Engineer: How does a nanobody grip a surface made mostly of loops, where exposed backbone and nonpolar patches lie among charges of both signs? That is the problem on this galactoside O-acetyltransferase from Solidesulfovibrio.

Target: MPLPPVPRLLKALRSLLRFAAAHCPVHGVRVALLRRSGIHIGPRAYVNLGFVAVDGFRPGLVSIGEEASLAPGVALVGEASPNNSFLGRRYDVIRRAPVVISDGAWLGVNAVVLPGVTVGRGAIVGAGAVVTRDVPDFAIAAGVPARVIGDVRDRPKRGNDVR

Starting nanobody: QVQLVESGGGLVQAGGSLRLSCAASESIISRYNMGWFRQAPGPEREFVATILGSSGSTYYRNSVKGRFTISRDNAKNTVYLQMNNMKPEDTAVYYCAAWGSSYDEEYLELLYWGQGTQVTVSS

In silico complex, binder last:
Amino acid sequence: MPLPPVPRLLKALRSLLRFAAAHCPVHGVRVALLRRSGIHIGPRAYVNLGFVAVDGFRPGLVSIGEEASLAPGVALVGEASPNNSFLGRRYDVIRRAPVVISDGAWLGVNAVVLPGVTVGRGAIVGAGAVVTRDVPDFAIAAGVPARVIGDVRDRPKRGNDVR
Amino acid sequence: QVQLVESGGGLVQAGGSLRLSCAASESIISRYNMGWFRQAPGPEREFVATILGSSGSTYYRNSVKGRFTISRDNAKNTVYLQMNNMKPEDTAVYYCAAWGSSYDEEYLELLYWGQGTQVTVSS
């Protein structure tokens, strides 16, 4: 069964919550507003100002894991739709699929994650990256389109720098 | 066209267990991300668990961590959700979903949903 349409009243309320979150400098309140607007956000996640979720105000398309860190300007796209453009009526161009940012992942400034992508546990996404494929646990991904360029587990641990 | 069929729902007492199954019509479990979502009374559907097709890595909504386990059997084209220590707030229609792991692939499929299976947890 396909997902039912989001009622107009709920869309409007969620839109207002997203607007309030976008202008709220207090992190705890910002996250609370984002949660109320339909985004799953785990405990101790940090979601900076400039965060954008593109999900059609449909809960369940964007999930952020425990202790994930989203730098300013991160965009998580669970629904890519041309809105009013004739393209949506004429061609099969709408994409809707869950985006999951797993526990402890760190997304750099202005990173973009496209529909259906999971960023794995403890993964790092470089600033400005456009993530078009799943990022494995602890992988370091960067670029446009993002490519895995390393693994965070290969980096020196804090206090283990001389080995 | 991928078809997903859920089974295993039913009535369970608080603290009890159920195991949901999602059989896929095609050999897709290792190619697609698979997941479970649930919808309590109302229009909203929420994420529960995901298993990645490529790696088998699993991710959970915080409220179900430690209680629910997603797994797969590639030979049977089936994904499972083992639900333990169930609570009344777990009462919902549970939906299986499948989606592509890459947006830039030309063959990325639309999000596919099963028909849903009712799970009711009585106190």

Analyst: Structures and outcomes here are computed, with each effect drawn from comparing modelled interfaces. Numbering is sequential along each chain, rather than by an antibody scheme.

Engineer: In CDR1, Asn33 grazes target Gly116, Thr118 and Asp134. Does Asn33Trp give the target a stronger partner?

Analyst: No, a weaker one is predicted. No reliable pose emerges; perhaps the indole is too bulky here.

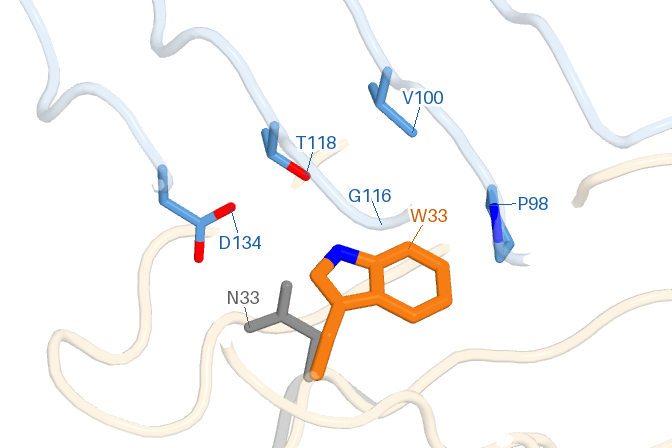
Asn33Trp overlaid on the earlier pose near target Gly116 and Asp134, with the old side chain gray, the new orange and target residues blue. Throughout, dashed lines are the polar contacts of just the one model drawn; the text follows the consensus of the predictions, so the two can differ.

Engineer: Leu52 in CDR2 rests on target Thr118, and Leu108 in CDR3 brushes target Arg95. Would I regret ordering Leu52Thr/Leu108Arg?

Analyst: No, predicted binding improves greatly, making this the incumbent. Thr52 keeps its contact, Arg108 skims target Asp92 and Arg95, and binder Asp104 gains a salt bridge to target Arg133. Replacing leucines may suit these polar surroundings, but neither mutation is isolated.

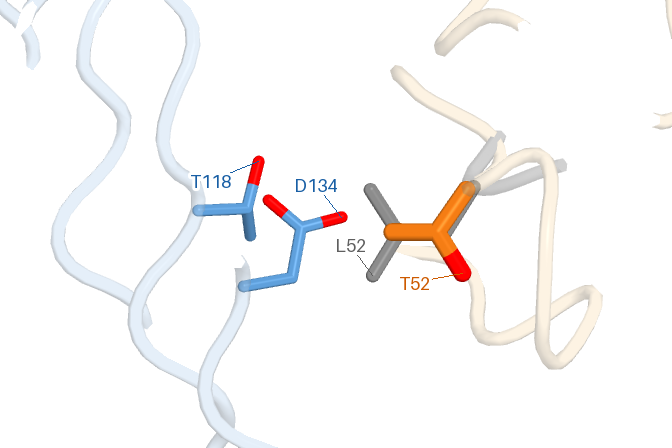
Leu52Thr beside target Thr118 and Asp134.

Engineer: In CDR3, Tyr103 lies against target Arg95 and Leu114, sharing a backbone hydrogen bond with Thr132, while Leu111 meets target Arg96 and Ala97. Will the target be bound less tightly after Tyr103Asp/Leu111Val?

Analyst: Yes, far less tightly in the prediction, with no dependable pose. Shrinking both side chains probably removes useful nonpolar packing.

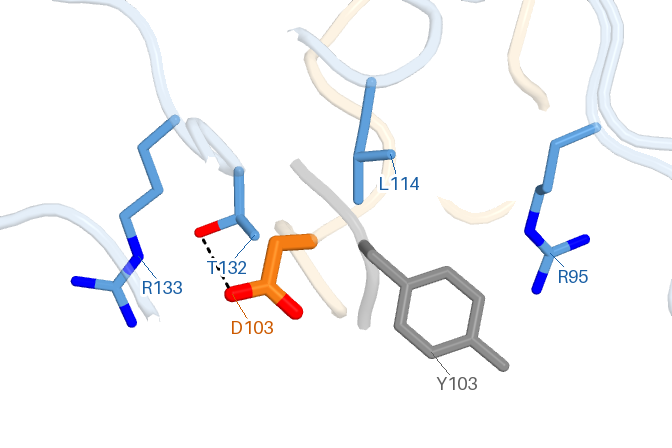
Tyr103Asp with target Arg95, Leu114 and Thr132.

Engineer: Asn33 now hydrogen-bonds to target Asp134 and the Gly116 backbone; CDR3's Gly100 grazes target Pro115 and Gly116. Does Asn33Asp/Gly100Val make a stronger partner?

Analyst: No, a much weaker one is predicted, without a credible pose. Aspartate would lose the amide donor and face a like charge, while valine could crowd the loop. Either might be responsible.

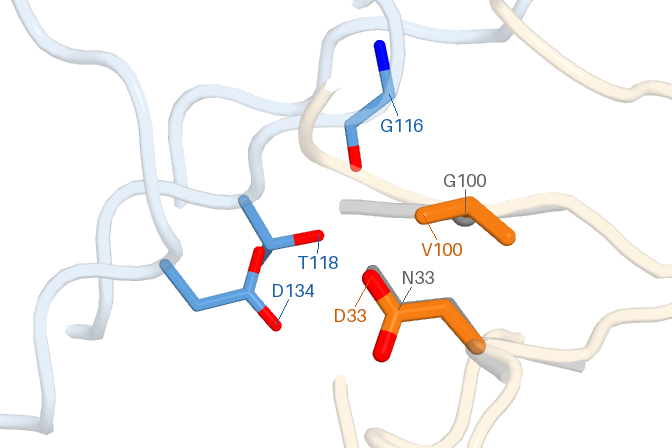
Asn33Asp/Gly100Val overlaid on the earlier pose near target Gly116 and Asp134.

Engineer: CDR2's Tyr59 contacts target Ser102, Thr118, Gly120 and Arg121 and hydrogen-bonds to Asp137. CDR3's Ser101 brushes target Arg133, Asp134 and their neighbors. Is Tyr59Met/Ser101Glu an order I'd regret?

Analyst: Probably; predicted binding worsens. Met59 shifts to target His40, Ser63, Gly65 and Val100. Glu101 bonds to the target's Asp134 backbone but approaches its carboxylate, so repulsion may compound the loss of the ring.

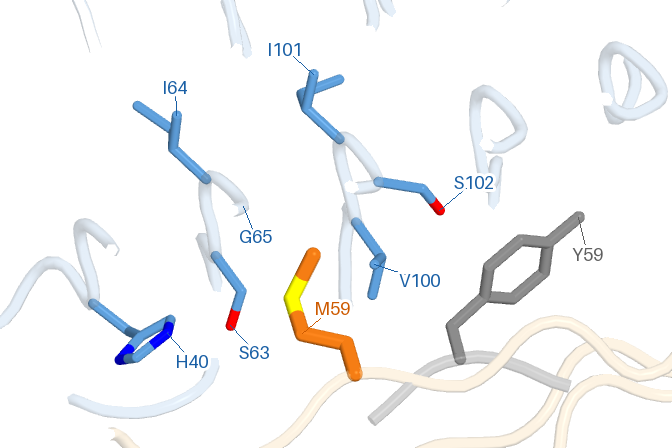
Tyr59Met among target His40, Ser63 and Val100.

Engineer: CDR2's Ser57 just reaches target Asp137, Tyr59's hydrogen-bond partner. Does Ser57Asp/Tyr59Val loosen the hold?

Analyst: Yes, the modelled hold is far looser. Asp57 bonds to the target's Arg121 backbone but sits near Asp137, and Val59 meets only target Val100. Charge repulsion and reduced packing could both contribute.

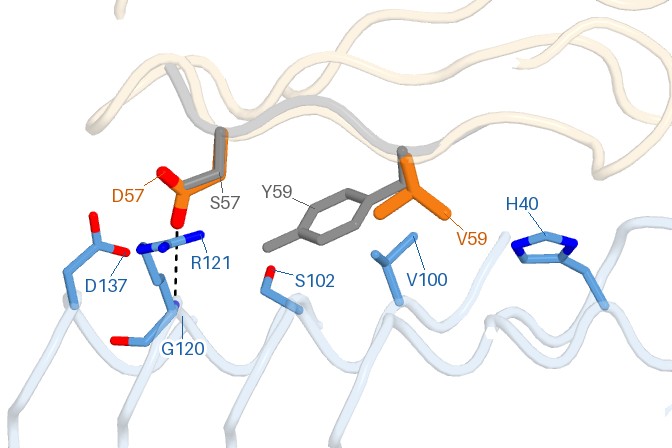
Ser57Asp/Tyr59Val near target Val100, Arg121 and Asp137, with the old binder overlaid on the new pose.

Engineer: Would Tyr59Gly alone, removing the ring beside target Thr118 and Gly120, yield a stronger partner?

Analyst: No, a weaker one is expected. Gly59 makes no lasting contact, suggesting that the ring supplies worthwhile packing.

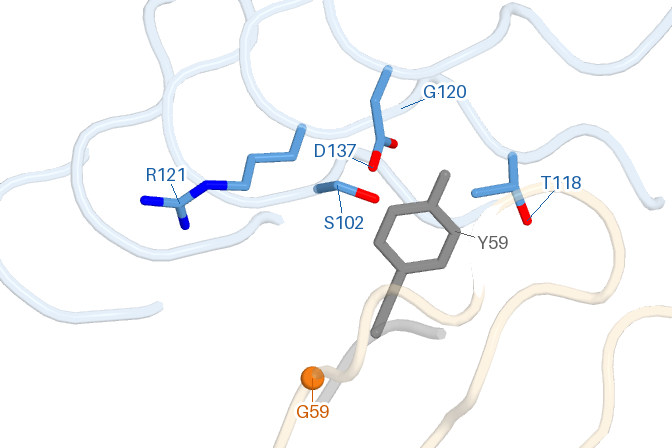
Tyr59Gly near target Thr118, Gly120 and Asp137.

Engineer: Arg108 only skims target Asp92 and Arg95. Would I regret Arg108Trp?

Analyst: Probably; computed binding declines, although tryptophan settles against target Val93 and Arg95. Arginine's charge near Asp92 may be worth more than that extra packing.

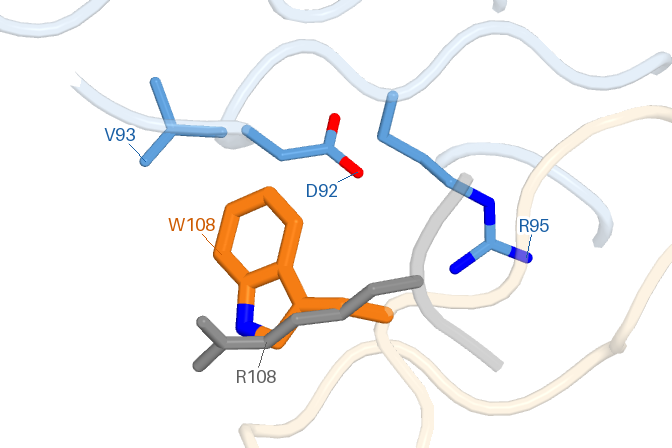
Arg108Trp with target Asp92, Val93 and Arg95.

Engineer: Ser101 lightly touches target residues 115 to 117 and 132 to 134. Is the target held less tightly after Ser101Ala?

Analyst: No, about equally tightly in the prediction, so the incumbent stays. Alanine keeps most of those glancing contacts, implying that the hydroxyl adds little.

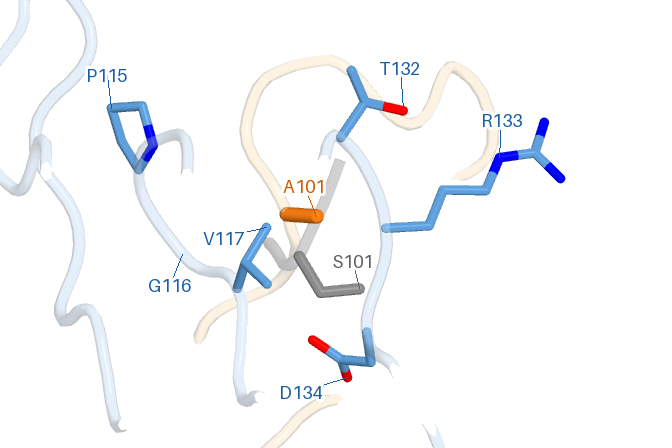
Ser101Ala near target Pro115, Thr132 and Asp134.

Engineer: CDR2's Thr58 has no stable target contact. Does changing it along with that same serine, Thr58Ser/Ser101Gln, give a stronger partner?

Analyst: Yes, a stronger predicted partner, and the new incumbent. Ser58 remains uninvolved, while Gln101 lies against target Val117, Arg133 and Asp134 and bonds to the Asp134 backbone. Glutamate's reach without its charge is a plausible explanation, though the serine could contribute.

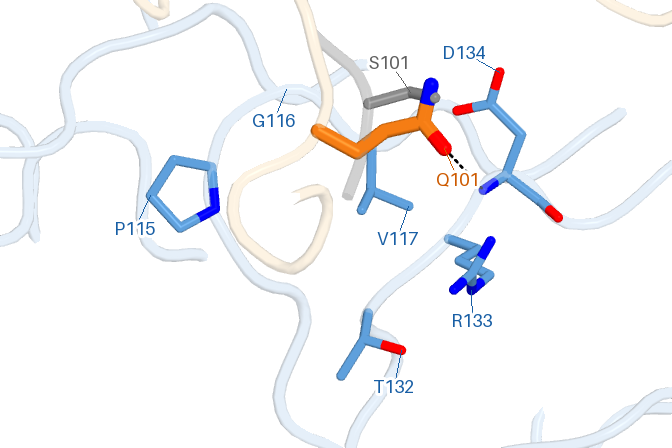
Ser101Gln beside target Val117, Arg133 and Asp134.

Engineer: Tyr59 still contacts target Ser102, Thr118 and Gly120 and bonds to Asp137. Is Tyr59Phe one I'd regret?

Analyst: No, predicted binding improves, and it becomes the incumbent. The ring moves onto target Ser63, Gly65 and Val100, retaining Ser102. Binder Ser57 now bonds to target Asp137, and framework Phe47 meets target His40. Dropping the hydroxyl seemingly frees the ring to find a better seat.

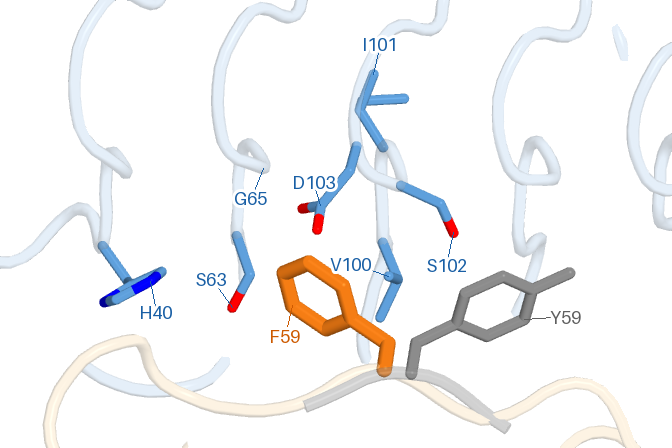
Tyr59Phe among target Ser63, Gly65, Val100 and Ser102.

Engineer: With Phe59 in that seat and CDR3's Tyr107 making no consistent contact, does Phe59Tyr/Tyr107Asp loosen binding?

Analyst: Yes, modelled binding is looser. Tyr59 returns to its former partners, binder Phe47 loses target His40, and Asp107 merely grazes target Arg95. That fits the preference for phenylalanine, though aspartate may share the blame.

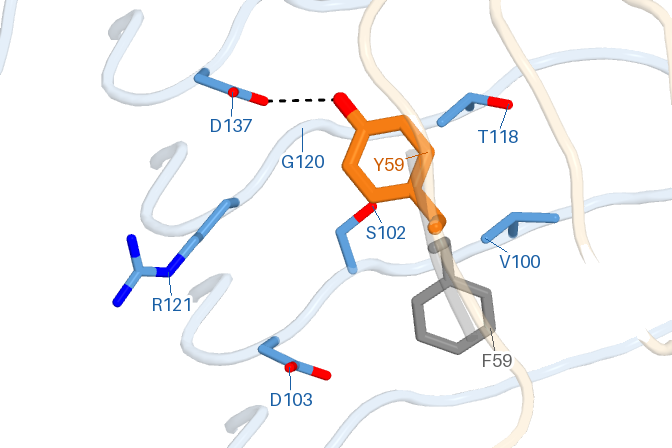
Phe59Tyr with target Val100, Thr118 and Asp137.

Engineer: Binder Ser102 in CDR3 nestles against target Leu114 and Pro115, bonding backbone to backbone with the latter. Arg108 still skims target Asp92 and Arg95. Does Ser102Thr/Arg108Glu make a stronger partner?

Analyst: No, a weaker one is predicted. Thr102 keeps those contacts and adds a hydrogen bond to the same proline's backbone, while Glu108 disengages. Reversing the charge near target Asp92 is a plausible cost, but isn't tested alone.

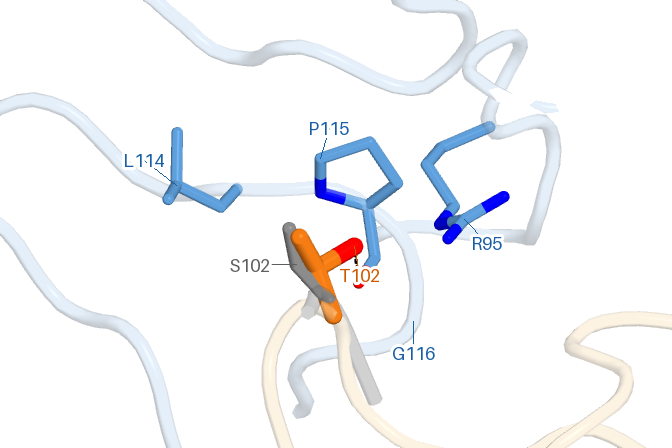
Ser102Thr beside target Leu114 and Pro115.

Engineer: Neither Glu105 nor Glu106 in CDR3 steadily touches the target. Would I regret Glu105Ser/Glu106Tyr?

Analyst: Not really; predicted binding is essentially unchanged, and the incumbent stays. Neither replacement engages the target, which likely explains the tolerance.

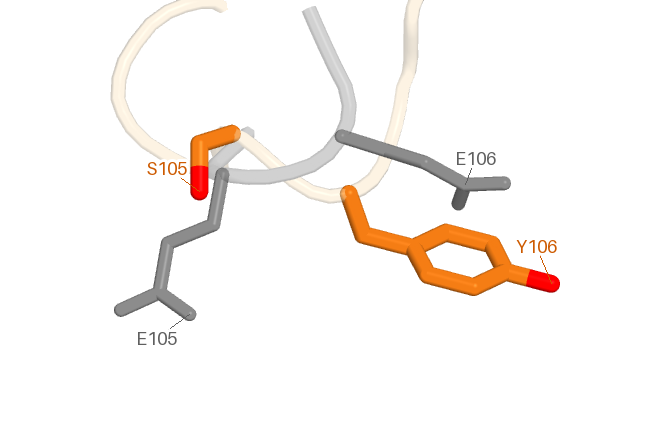
Glu105Ser/Glu106Tyr, with no target residue close enough to draw.

Engineer: CDR3's Trp99 covers target Ala97, Pro98 and Gly116, bonding to the glycine's backbone. Binder Ser102 adjoins target Leu114 and Pro115. Is the target bound less tightly after Trp99Asn/Ser102Phe?

Analyst: Yes, much less tightly by prediction. Asn99 keeps the hydrogen bond but stops packing against Gly116, Phe102 adds target Arg95, and binder Phe47 loses target His40 and Ser63. Losing the broad indole may be costly, or the new ring may disturb the fit.

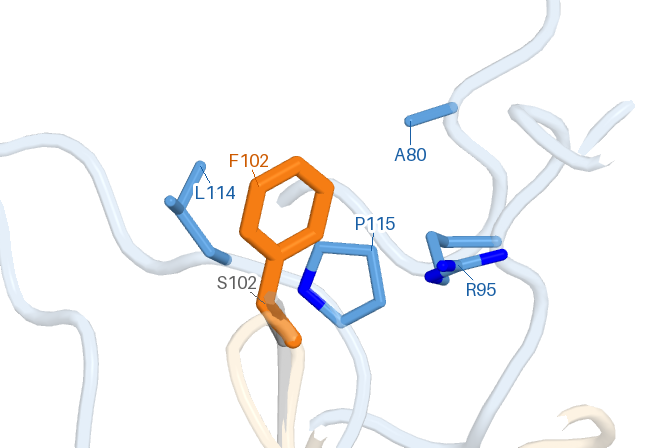
Ser102Phe near target Arg95, Leu114 and Pro115.

Engineer: Ser57 bonds to target Asp137, and Tyr103 leans on target Leu114. Does Ser57Thr/Tyr103Leu give a stronger partner?

Analyst: No, a roughly equivalent one is predicted, so neither mutation is kept. Thr57 preserves the bond, and Leu103 rests on target Thr132. Retaining a hydroxyl and nonpolar bulk, respectively, seems sufficient.

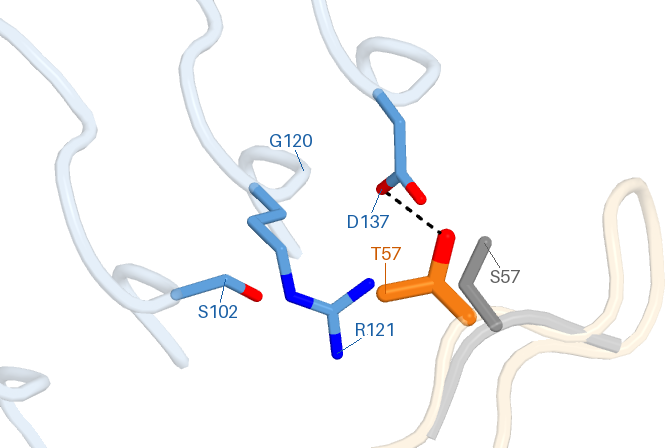
Ser57Thr near target Arg121 and Asp137.

Engineer: Ser58 has no steady contact, while Gln101 lies along target Arg133 and bonds to Asp134's backbone and side chain. Would I regret Ser58Thr/Gln101Ser?

Analyst: Probably; expected binding worsens. Thr58 stays uninvolved, and Ser101 bonds to the target's Thr132 backbone instead. This supports the value of glutamine's reach, although the two positions again change together.

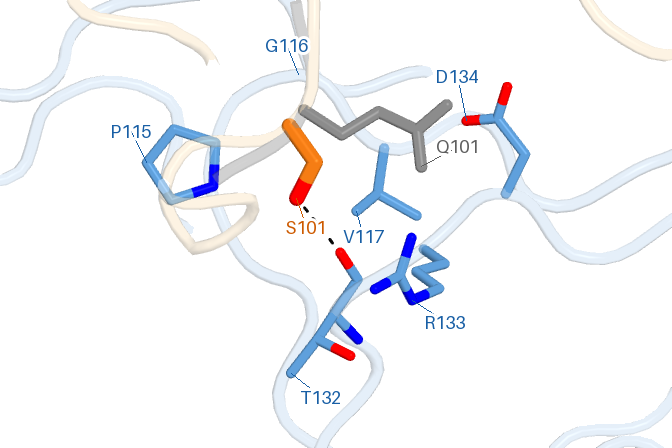
Gln101Ser near target Thr132, Arg133 and Asp134.

Engineer: Which design comes out best overall?

Analyst: The one carrying Leu52Thr/Thr58Ser/Tyr59Phe/Ser101Gln/Leu108Arg. Its modelled interface is confident, and its predicted binding far exceeds that of the starting nanobody.

Final sequence: QVQLVESGGGLVQAGGSLRLSCAASESIISRYNMGWFRQAPGPEREFVATITGSSGSSFYRNSVKGRFTISRDNAKNTVYLQMNNMKPEDTAVYYCAAWGQSYDEEYRELLYWGQGTQVTVSS

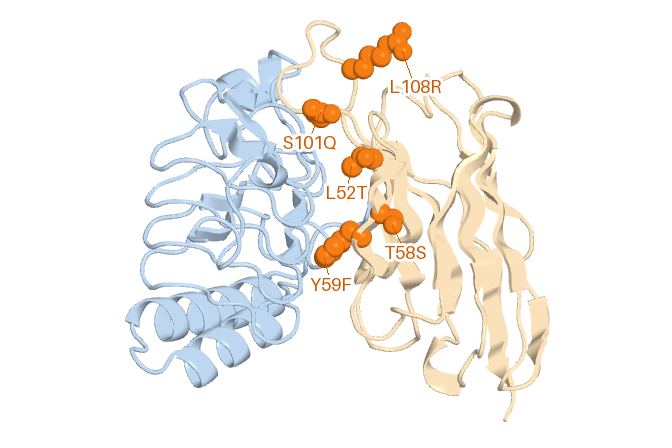
The final complex, with the target pale blue, the binder pale orange and the mutated side chains as orange spheres.

Engineer: What does this target want from a binder?

Analyst: The predictions favor neutral hydrogen-bonding side chains facing its aspartates: binder Asn33 and Gln101 at target Asp134, and serine or threonine at binder 57 for target Asp137. They favor phenylalanine at binder 59, against target Ser63 and Val100, and Trp99 over target Ala97, Pro98 and Gly116. Elsewhere on the binder, they support keeping Thr52, a small Ser102, nonpolar bulk at 103 and 111, and Arg108 near target Asp92. Framework Glu44 and Lys65 supply modelled salt bridges to target Arg14 and to Glu66 and Asp103, respectively, though no trial tests them.

They disfavor tryptophan at binder 33 or 108 and loss of the ring at 59. Acidic residues at binder 33, 57, 101, 103 and 108 also look unfavorable, although that evidence comes entirely from paired mutations.